# Side-chain requirements of a minibinder against a PemK/MazF family toxin

The target is a bacterial toxin of the PemK/MazF family, part of a type II toxin-antitoxin system. The site considered here combines exposed loops with an adjoining patch of strands, and a 65-residue minibinder meets it mainly through two helices.

Target sequence: MNPKPGEVWLVDLGLAAKMRPVVIISRYDPNPPRALVIYVPVTTQYRGSAYEVVLPKFPFLQEGSVANVQGLGSIPSVRLERKLGELSDEVMFNIKQALVFALDLEVDIQQDGSPDADA

Starting binder sequence: SVEEKVQNTVETILHLLGEGEMSLAEAKRFADSWLKNGWATREQYDEYVAEFEREAREQAARAAQ

Computed backbone of the complex, before any changes:
Amino acid sequence: MNPKPGEVWLVDLGLAAKMRPVVIISRYDPNPPRALVIYVPVTTQYRGSAYEVVLPKFPFLQEGSVANVQGLGSIPSVRLERKLGELSDEVMFNIKQALVFALDLEVDIQQDGSPDADA
Amino acid sequence: SVEEKVQNTVETILHLLGEGEMSLAEAKRFADSWLKNGWATREQYDEYVAEFEREAREQAARAAQ
Repeated sequence: MNPKPGEVWLVDLGLAAKMRPVVIISRYDPNPPRALVIYVPVTTQYRGSAYEVVLPKFPFLQEGSVANVQGLGSIPSVRLERKLGELSDEVMFNIKQALVFALDLEVDIQQDGSPDADA
Repeated sequence: SVEEKVQNTVETILHLLGEGEMSLAEAKRFADSWLKNGWATREQYDEYVAEFEREAREQAARAAQ
């Protein structure tokens, strides 16, 4: 199973055995080199930090849910239990901006990945 | 539609309740939110909560055996 970025899944995080919603942030790859997905957890414990992105209201998330990029992690794809829904491109952009902040990245926005020089 | 999304979530909640992976209190908070946001009628809310309560009771009975 190869989820797409922006999908929200319930995940079994192992020994603690609590099912938690996560946002998939890894790129879609039909042939990933490892069976891992990169995710950001969703929580209702809002702390008002730059690591948190307030999510829109959805029937599949508790009221007041935020994406907490400080909890960034990876898990085996087999731990994805159930797809709950998808976030819009706008919400995903906000999450990616929070990731840039959280990872202390200095990313120059490049023109698209193809130079316009070939025909 | 919102109604379809609520129904899909109800099915997910019932599954989690049956596995002991969600508390009844948590399930009721979802239903409360749907009523508050106008995504469920009062009749739908009552039906969902009754289903959640039944599933939680059945799961508790299985766990006690």

All structures and effects on binding described here are computed predictions, not measurements.

In the starting design, helix 1 places Lys5 and Val6 against target Pro59, Thr9 against target Phe60, Thr12 and His15 against target Arg82, and Leu16 against target Leu10. Helix 2 and the following loop lie along the target loop from Lys57 to Glu63, presenting the binder's aromatic Phe30, Trp34 and Trp39 among polar neighbours. Each round applies one or two substitutions to the best design so far.

## Helix 1 and the adjoining loop

Round 1 combines His15Trp in helix 1 with Glu21Gln in the following loop, and the binder carrying both is predicted to bind far better than the starting design. Trp15 rests on target Arg82, as the histidine did, but offers a broader ring. Where Glu21 only lay against target Met19, Gln21 hydrogen-bonds to the backbone of target Ala17 and Met19, plausibly because an amide can donate bonds that a carboxylate cannot. Either substitution could account for the gain, and both are carried forward.

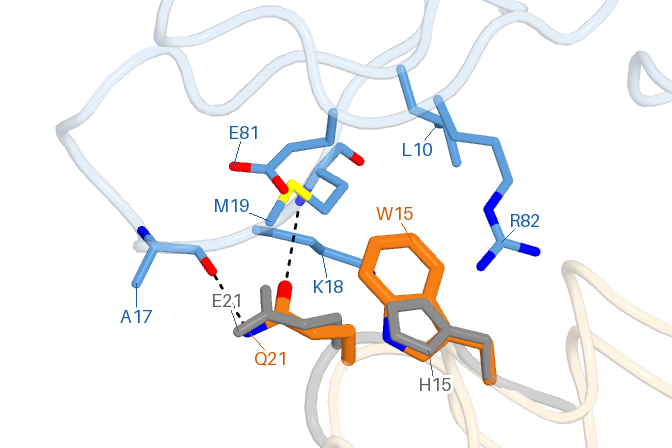
His15Trp and Glu21Gln near target Ala17, Met19, Glu81 and Arg82, with old side chains in gray, new ones in orange and target residues in blue. Here and below, any dashes link polar atoms that lie close in one sampled model; a bond that most other predictions lack is treated as absent in the text.

In round 2, the binder carrying Leu16Ile in helix 1 and Glu26Asp in helix 2 shows a predicted loss of affinity against the best design so far. Leu16 now touches target Leu10 and Met19, whereas isoleucine reaches only Leu10. The shorter Asp26 gives up the salt bridge that Glu26 makes with target Lys18. A new contact between binder Trp15 and target Glu81 apparently does not compensate, and the pair is discarded.

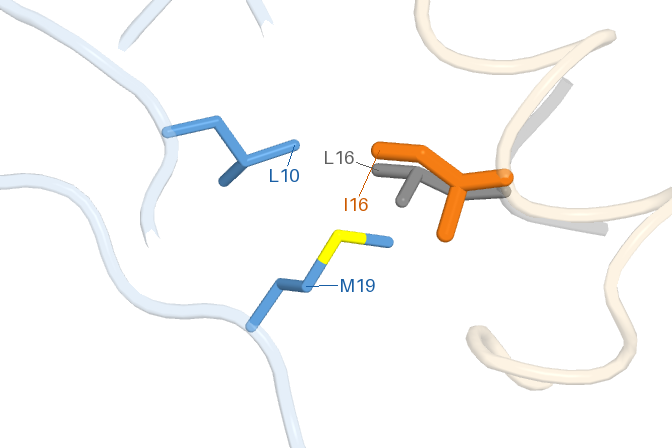
Leu16Ile beside target Leu10 and Met19.

## The binding faces of the two helices

Round 3 applies Phe30Leu in helix 2, and modelled binding is greatly reduced. The phenylalanine ring spans target Phe60, Leu61 and Gln62, while leucine misses Leu61. Binder Thr12, Leu16 and Met22 gain contact with target Phe60, but this seems a poor replacement for a broad, flat ring against the loop. Phe30 stays.

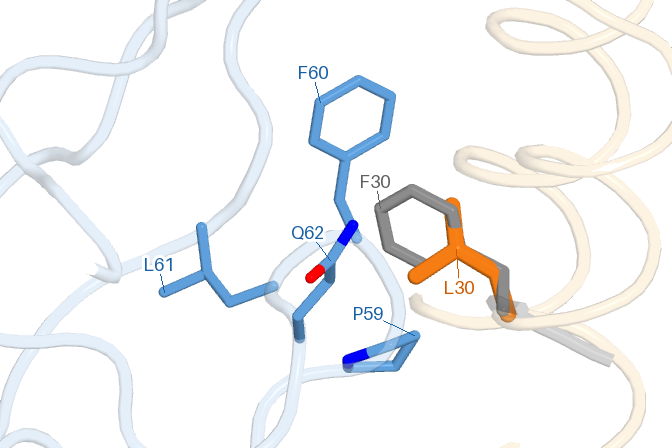
Phe30Leu with target Pro59, Phe60, Leu61 and Gln62.

The variant of round 4 has Glu26Phe and Asn37Asp, both in helix 2, and its computed interaction loses much strength against the best design so far. Phe26 trades the salt bridge to target Lys18 for packing against target Gln62. Asp37 turns a hydrogen bond with target Lys57 into a salt bridge, so a new charge pair does not guarantee a net gain. The two effects cannot be separated, and neither substitution is kept.

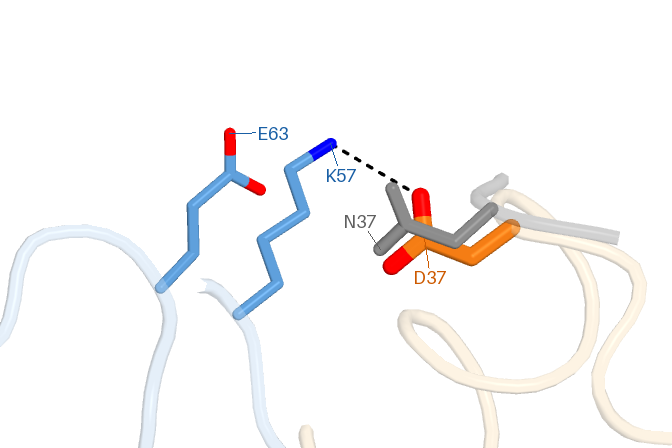
Asn37Asp near target Lys57 and Glu63.

Under Leu16Trp, in round 5, predicted binding is severely impaired. Leucine fits against target Leu10 and Met19, but the tryptophan variant cannot be placed reliably on the target. The indole may be too bulky for this space, and Leu16 is retained.

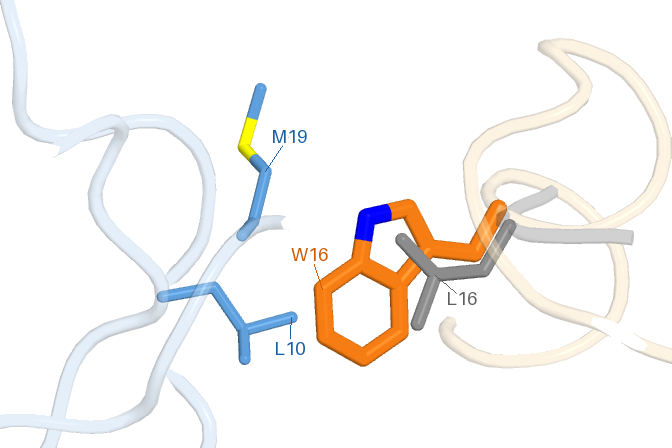
Leu16Trp with target Leu10 and Met19.

For the Ser33Thr variant of round 6, binding is expected to deteriorate sharply. Ser33, in helix 2, only grazes target Glu63. Threonine presses more closely on it, while binder Asn37 loses its hydrogen bond to target Lys57. A branch so near the backbone may disturb how the helix sits on the loop, and serine is kept.

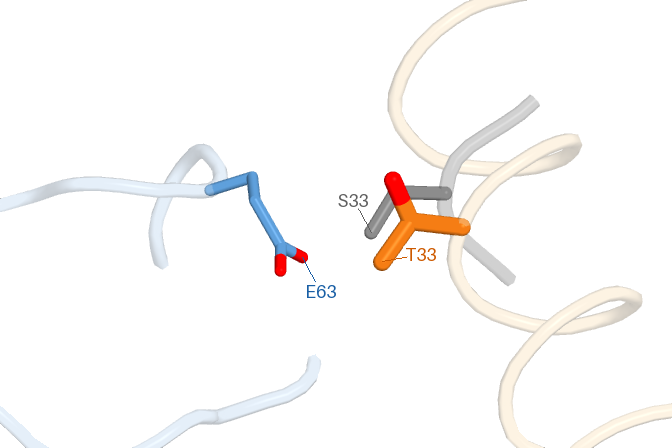
Ser33Thr next to target Glu63.

Carrying Glu11Lys in helix 1 and Trp34Arg in helix 2, the binder of round 7 is predicted to bind far worse than the best design so far. No dependable complex emerges. Glu11 has only marginal contact with target Arg82, whereas Trp34 both covers target Pro59 and hydrogen-bonds to its backbone. Loss of the indole is the likelier cause, although a lysine near Arg82 could also be unfavourable. Both substitutions are dropped.

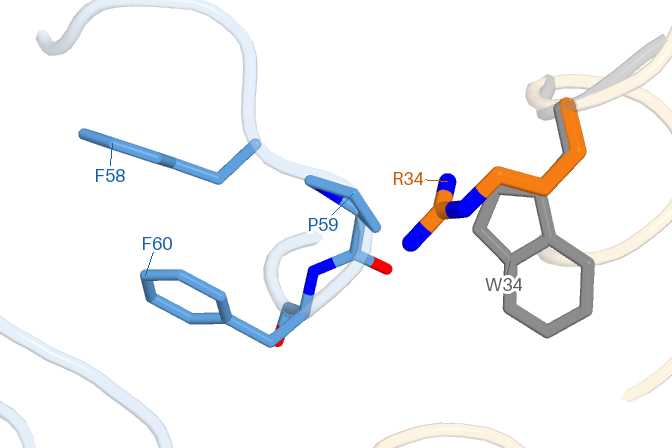
Trp34Arg with target Phe58, Pro59 and Phe60, the variant superimposed on the earlier design's pose.

In round 8, the binder with Leu16Met in helix 1 and Lys36Ile in helix 2 shows lower computed affinity than the best design so far. Methionine keeps the contact with target Leu10 but not that with target Met19, and the uncharged Ile36 cannot replace the salt bridge from Lys36 to target Glu63. Either loss may contribute, and the pair is set aside.

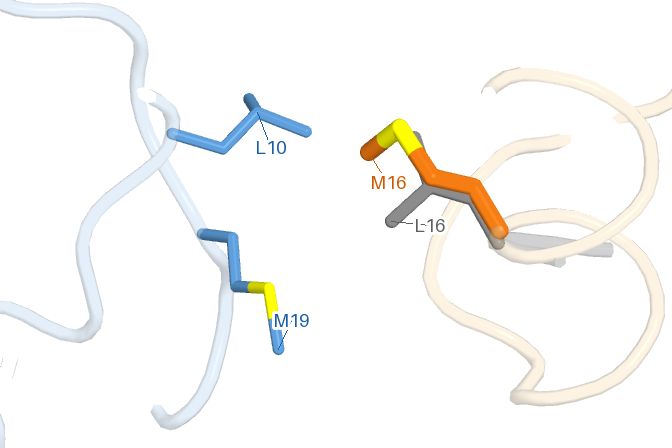
Leu16Met beside target Leu10 and Met19.

## Around target Pro59 and Phe60

With Trp39Tyr applied in round 9, in the loop after helix 2, predicted binding is much reduced. Tryptophan lies across target Lys57, Phe58 and Pro59, while the tyrosine variant finds no well-defined position on the target. Aromatic character alone appears insufficient, perhaps because the larger ring system is needed to cover this stretch. Trp39 remains.

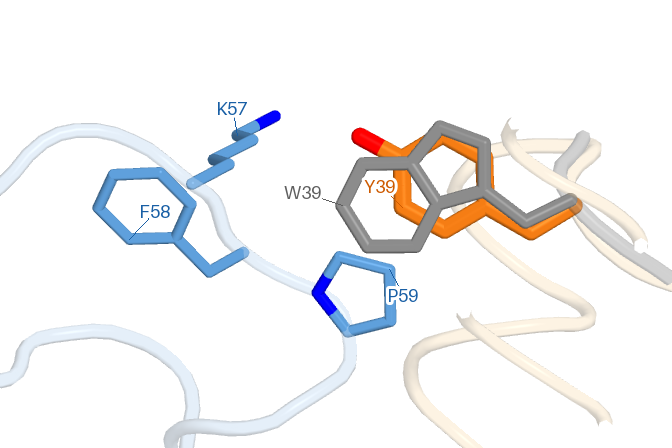
Trp39Tyr with target Lys57, Phe58 and Pro59.

Round 10 introduces Thr9Asn in helix 1, and the modelled interaction is far weaker than that of the best design so far. Threonine nestles against target Pro59 and Phe60, but with asparagine the binder's placement becomes uncertain. A polar amide without threonine's methyl group probably suits this nonpolar patch poorly. The substitution is not adopted.

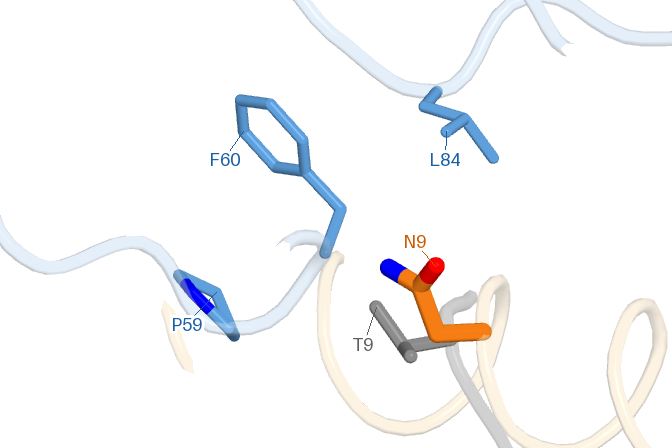
Thr9Asn near target Pro59, Phe60 and Leu84.

Under Trp15His and Ser33Met, in round 11, computed binding is impaired. The restored histidine still lies on target Arg82, and Met33 reaches target Pro59 and Glu63, where serine scarcely met Glu63. These contacts do not explain the decline. The smaller ring at position 15 may matter, but its effect is confounded with the methionine's, and Trp15 and Ser33 both stay.

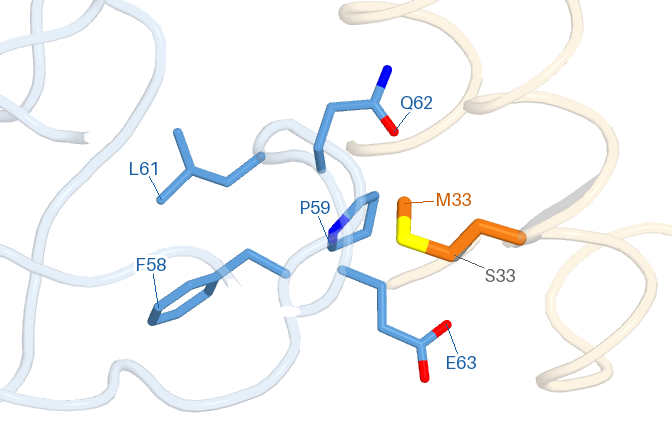
Ser33Met with target Phe58, Pro59, Leu61, Gln62 and Glu63.

For the Thr9Val variant of round 12, binding is predicted to deteriorate. Valine has nearly the shape of threonine and keeps its contacts with target Pro59 and Phe60, although binder Lys5 loses contact with Pro59. The penalty is milder than with asparagine, which suggests that shape matters here and that the hydroxyl adds something further. Thr9 is retained.

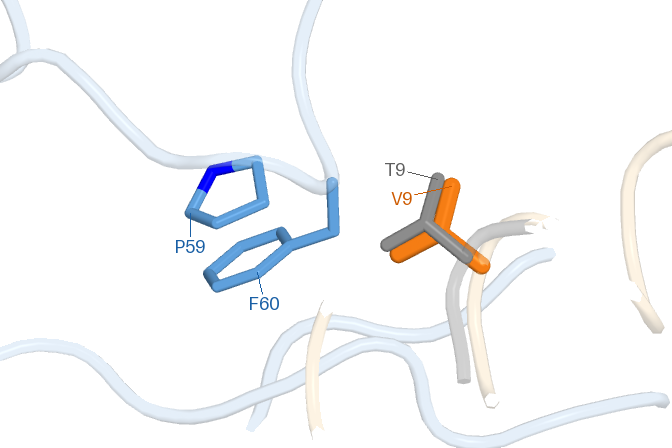
Thr9Val against target Pro59 and Phe60.

## The ends of helix 1 and the polar rim

Carrying Leu16Ile alone, the binder of round 13 is expected to bind worse than the best design so far. Isoleucine again touches target Leu10 without reaching target Met19, and binder Gln21 also loses its hydrogen bond to the Met19 backbone. The substitution is therefore unfavourable even without Glu26Asp. Leucine is kept, its shape apparently spanning Leu10 and Met19 better than the alternatives tried.

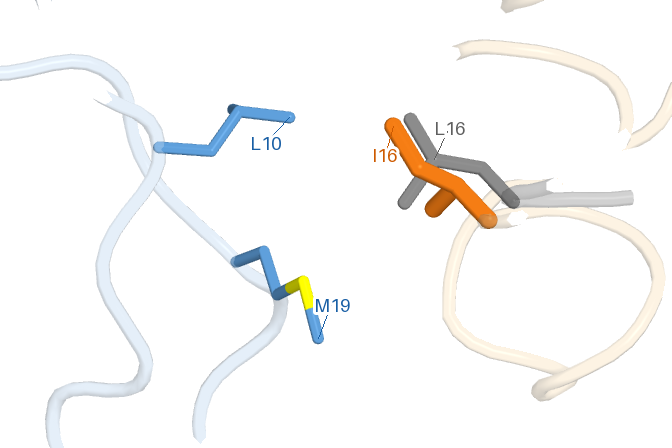
Leu16Ile with target Leu10 and Met19.

In round 14, the binder with Lys5Tyr and Glu26Asp shows a large predicted loss of affinity against the best design so far. Lys5, early in helix 1, leans on target Pro59 and Glu26 pairs with target Lys18, but the variant has no trustworthy bound arrangement to compare. Glu26Asp still allowed a defined complex in round 2, which casts suspicion on the tyrosine without isolating it. Neither is carried forward.

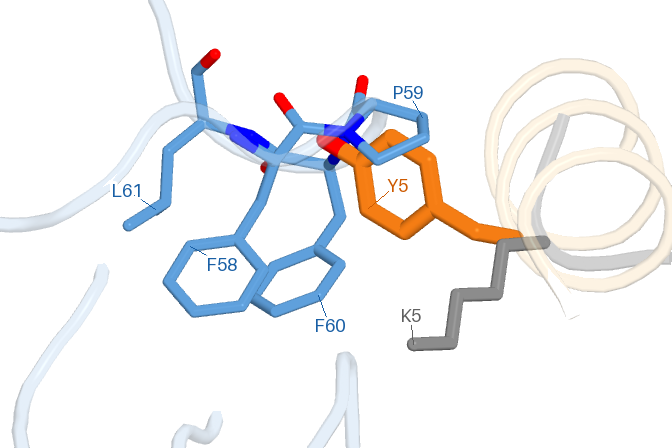
Lys5Tyr near target Phe58, Pro59, Phe60 and Leu61, the variant overlaid on the earlier design's pose.

With Glu19Arg in helix 1 and Lys36Arg in helix 2 applied in round 15, modelled binding is enhanced. Binder Glu19 has no persistent partner, whereas Arg19 just brushes target Met19. Arg36 preserves the salt bridge to target Glu63, and its guanidinium group may pair with the carboxylate more effectively than lysine's amine. The contacts change too little to assign the gain, and both substitutions enter the best design so far.

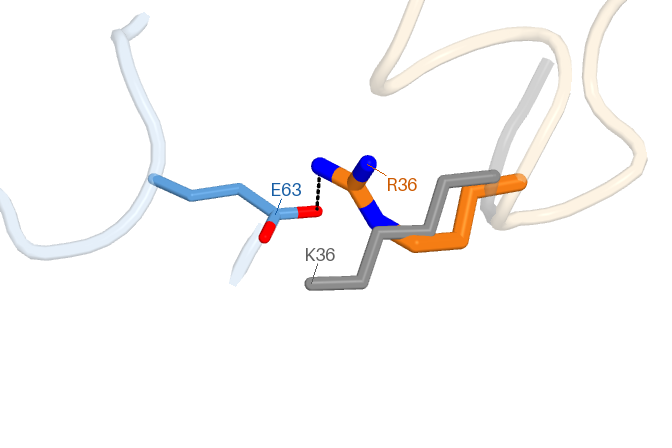
Lys36Arg beside target Glu63.

The Lys5Glu variant of round 16 makes a computed interaction that gains strength over this updated design. Lysine contacts target Pro59, while glutamate lies against both Pro59 and Phe60. No salt bridge appears, so the benefit may come from fuller packing on the loop, although a longer-range effect of the reversed charge is also possible. Glu5 is carried forward.

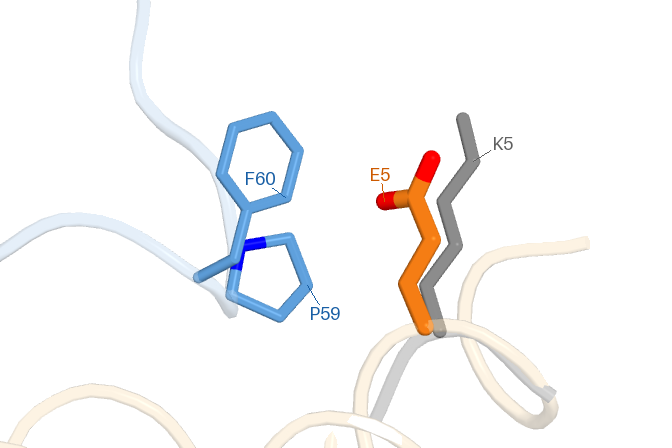
Lys5Glu with target Pro59 and Phe60.

Under Glu5Pro, in round 17, predicted binding is impaired. Proline stays against target Pro59 but gives up target Phe60, consistent with that contact being useful. Its compact ring has less reach and also constrains the helix backbone, either of which could contribute. Glu5 stays.

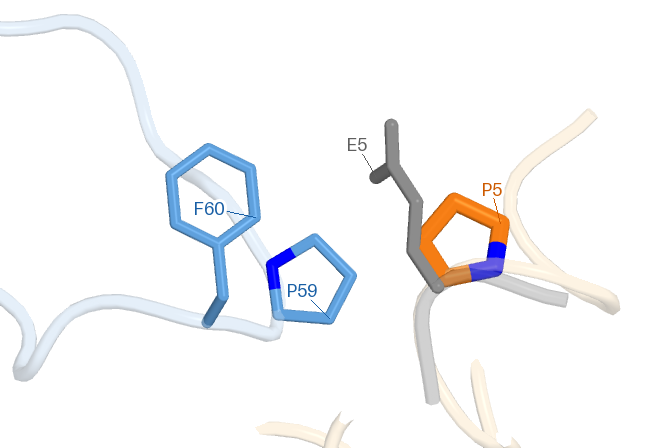
Glu5Pro beside target Pro59 and Phe60.

For the variant of round 18, with Glu11Gly and Asn37Ile, binding is expected to deteriorate. Position 11 remains at the fringe of target Arg82. Asn37, which now hydrogen-bonds to target Lys57 and Glu63, gives way to a nonpolar side chain that only skims Lys57. The lost bonds are a plausible cause, though glycine may also loosen helix 1, and both substitutions are discarded.

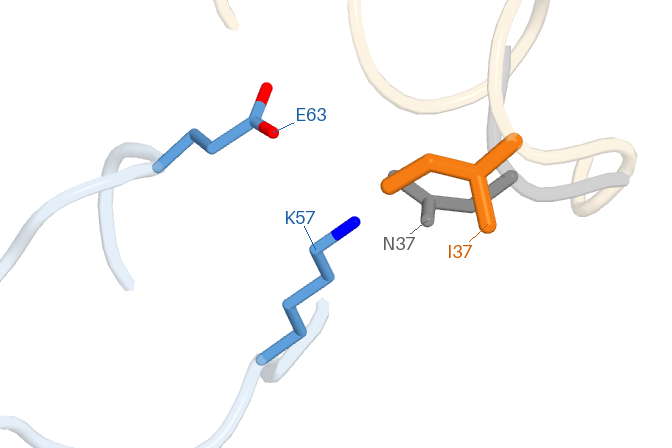
Asn37Ile near target Lys57 and Glu63.

## The interface as a whole

The best design overall is that of round 16. It carries Lys5Glu, His15Trp, Glu19Arg, Glu21Gln and Lys36Arg, has a confidently modelled interface, and is predicted to bind far better than the starting design.

Final binder sequence: SVEEEVQNTVETILWLLGRGQMSLAEAKRFADSWLRNGWATREQYDEYVAEFEREAREQAARAAQ

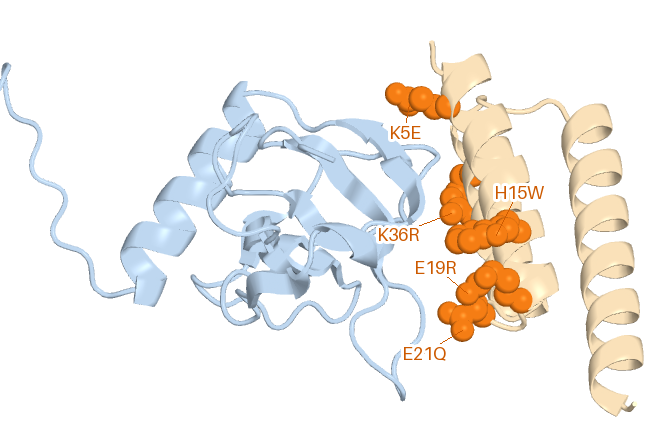
The whole final complex, with the target in pale blue, the binder in pale orange and the side chains that differ from the start as orange spheres.

The predictions favour a binder that covers the target loop from Lys57 to Glu63 with large aromatic side chains: Phe30 across target Phe60 to Gln62, Trp34 on target Pro59 and its backbone, and Trp39 across target Lys57 to Pro59. The evidence is direct for Phe30 and Trp39, whereas Trp34 is tested only within a pair. From helix 1, the compact Thr9 and the longer Glu5 complete the packing around target Pro59 and Phe60, alongside Val6. At the loop's charged ends, the favoured binder residues are polar, with Ser33 and Arg36 engaging target Glu63 and Asn37 linking target Lys57 and Glu63.

On the other side of the site, the predictions favour Leu16 against target Leu10 and Met19, with Thr12 and Trp15 on target Arg82 and Gln21 bonded to the target Met19 backbone. Trp15 and Gln21 are supported as a pair, as are Arg19 and Arg36.

The predictions disfavour smaller side chains at binder positions 30 and 39, a bulkier or differently branched one at 16, threonine at 33, asparagine or valine at 9, and proline at 5. Paired substitutions also suggest caution in removing the polar contacts at positions 26, 36 and 37. Even conservative exchanges can lower predicted affinity for this target, so side chains are best matched by shape and hydrogen bonding as well as by chemical class.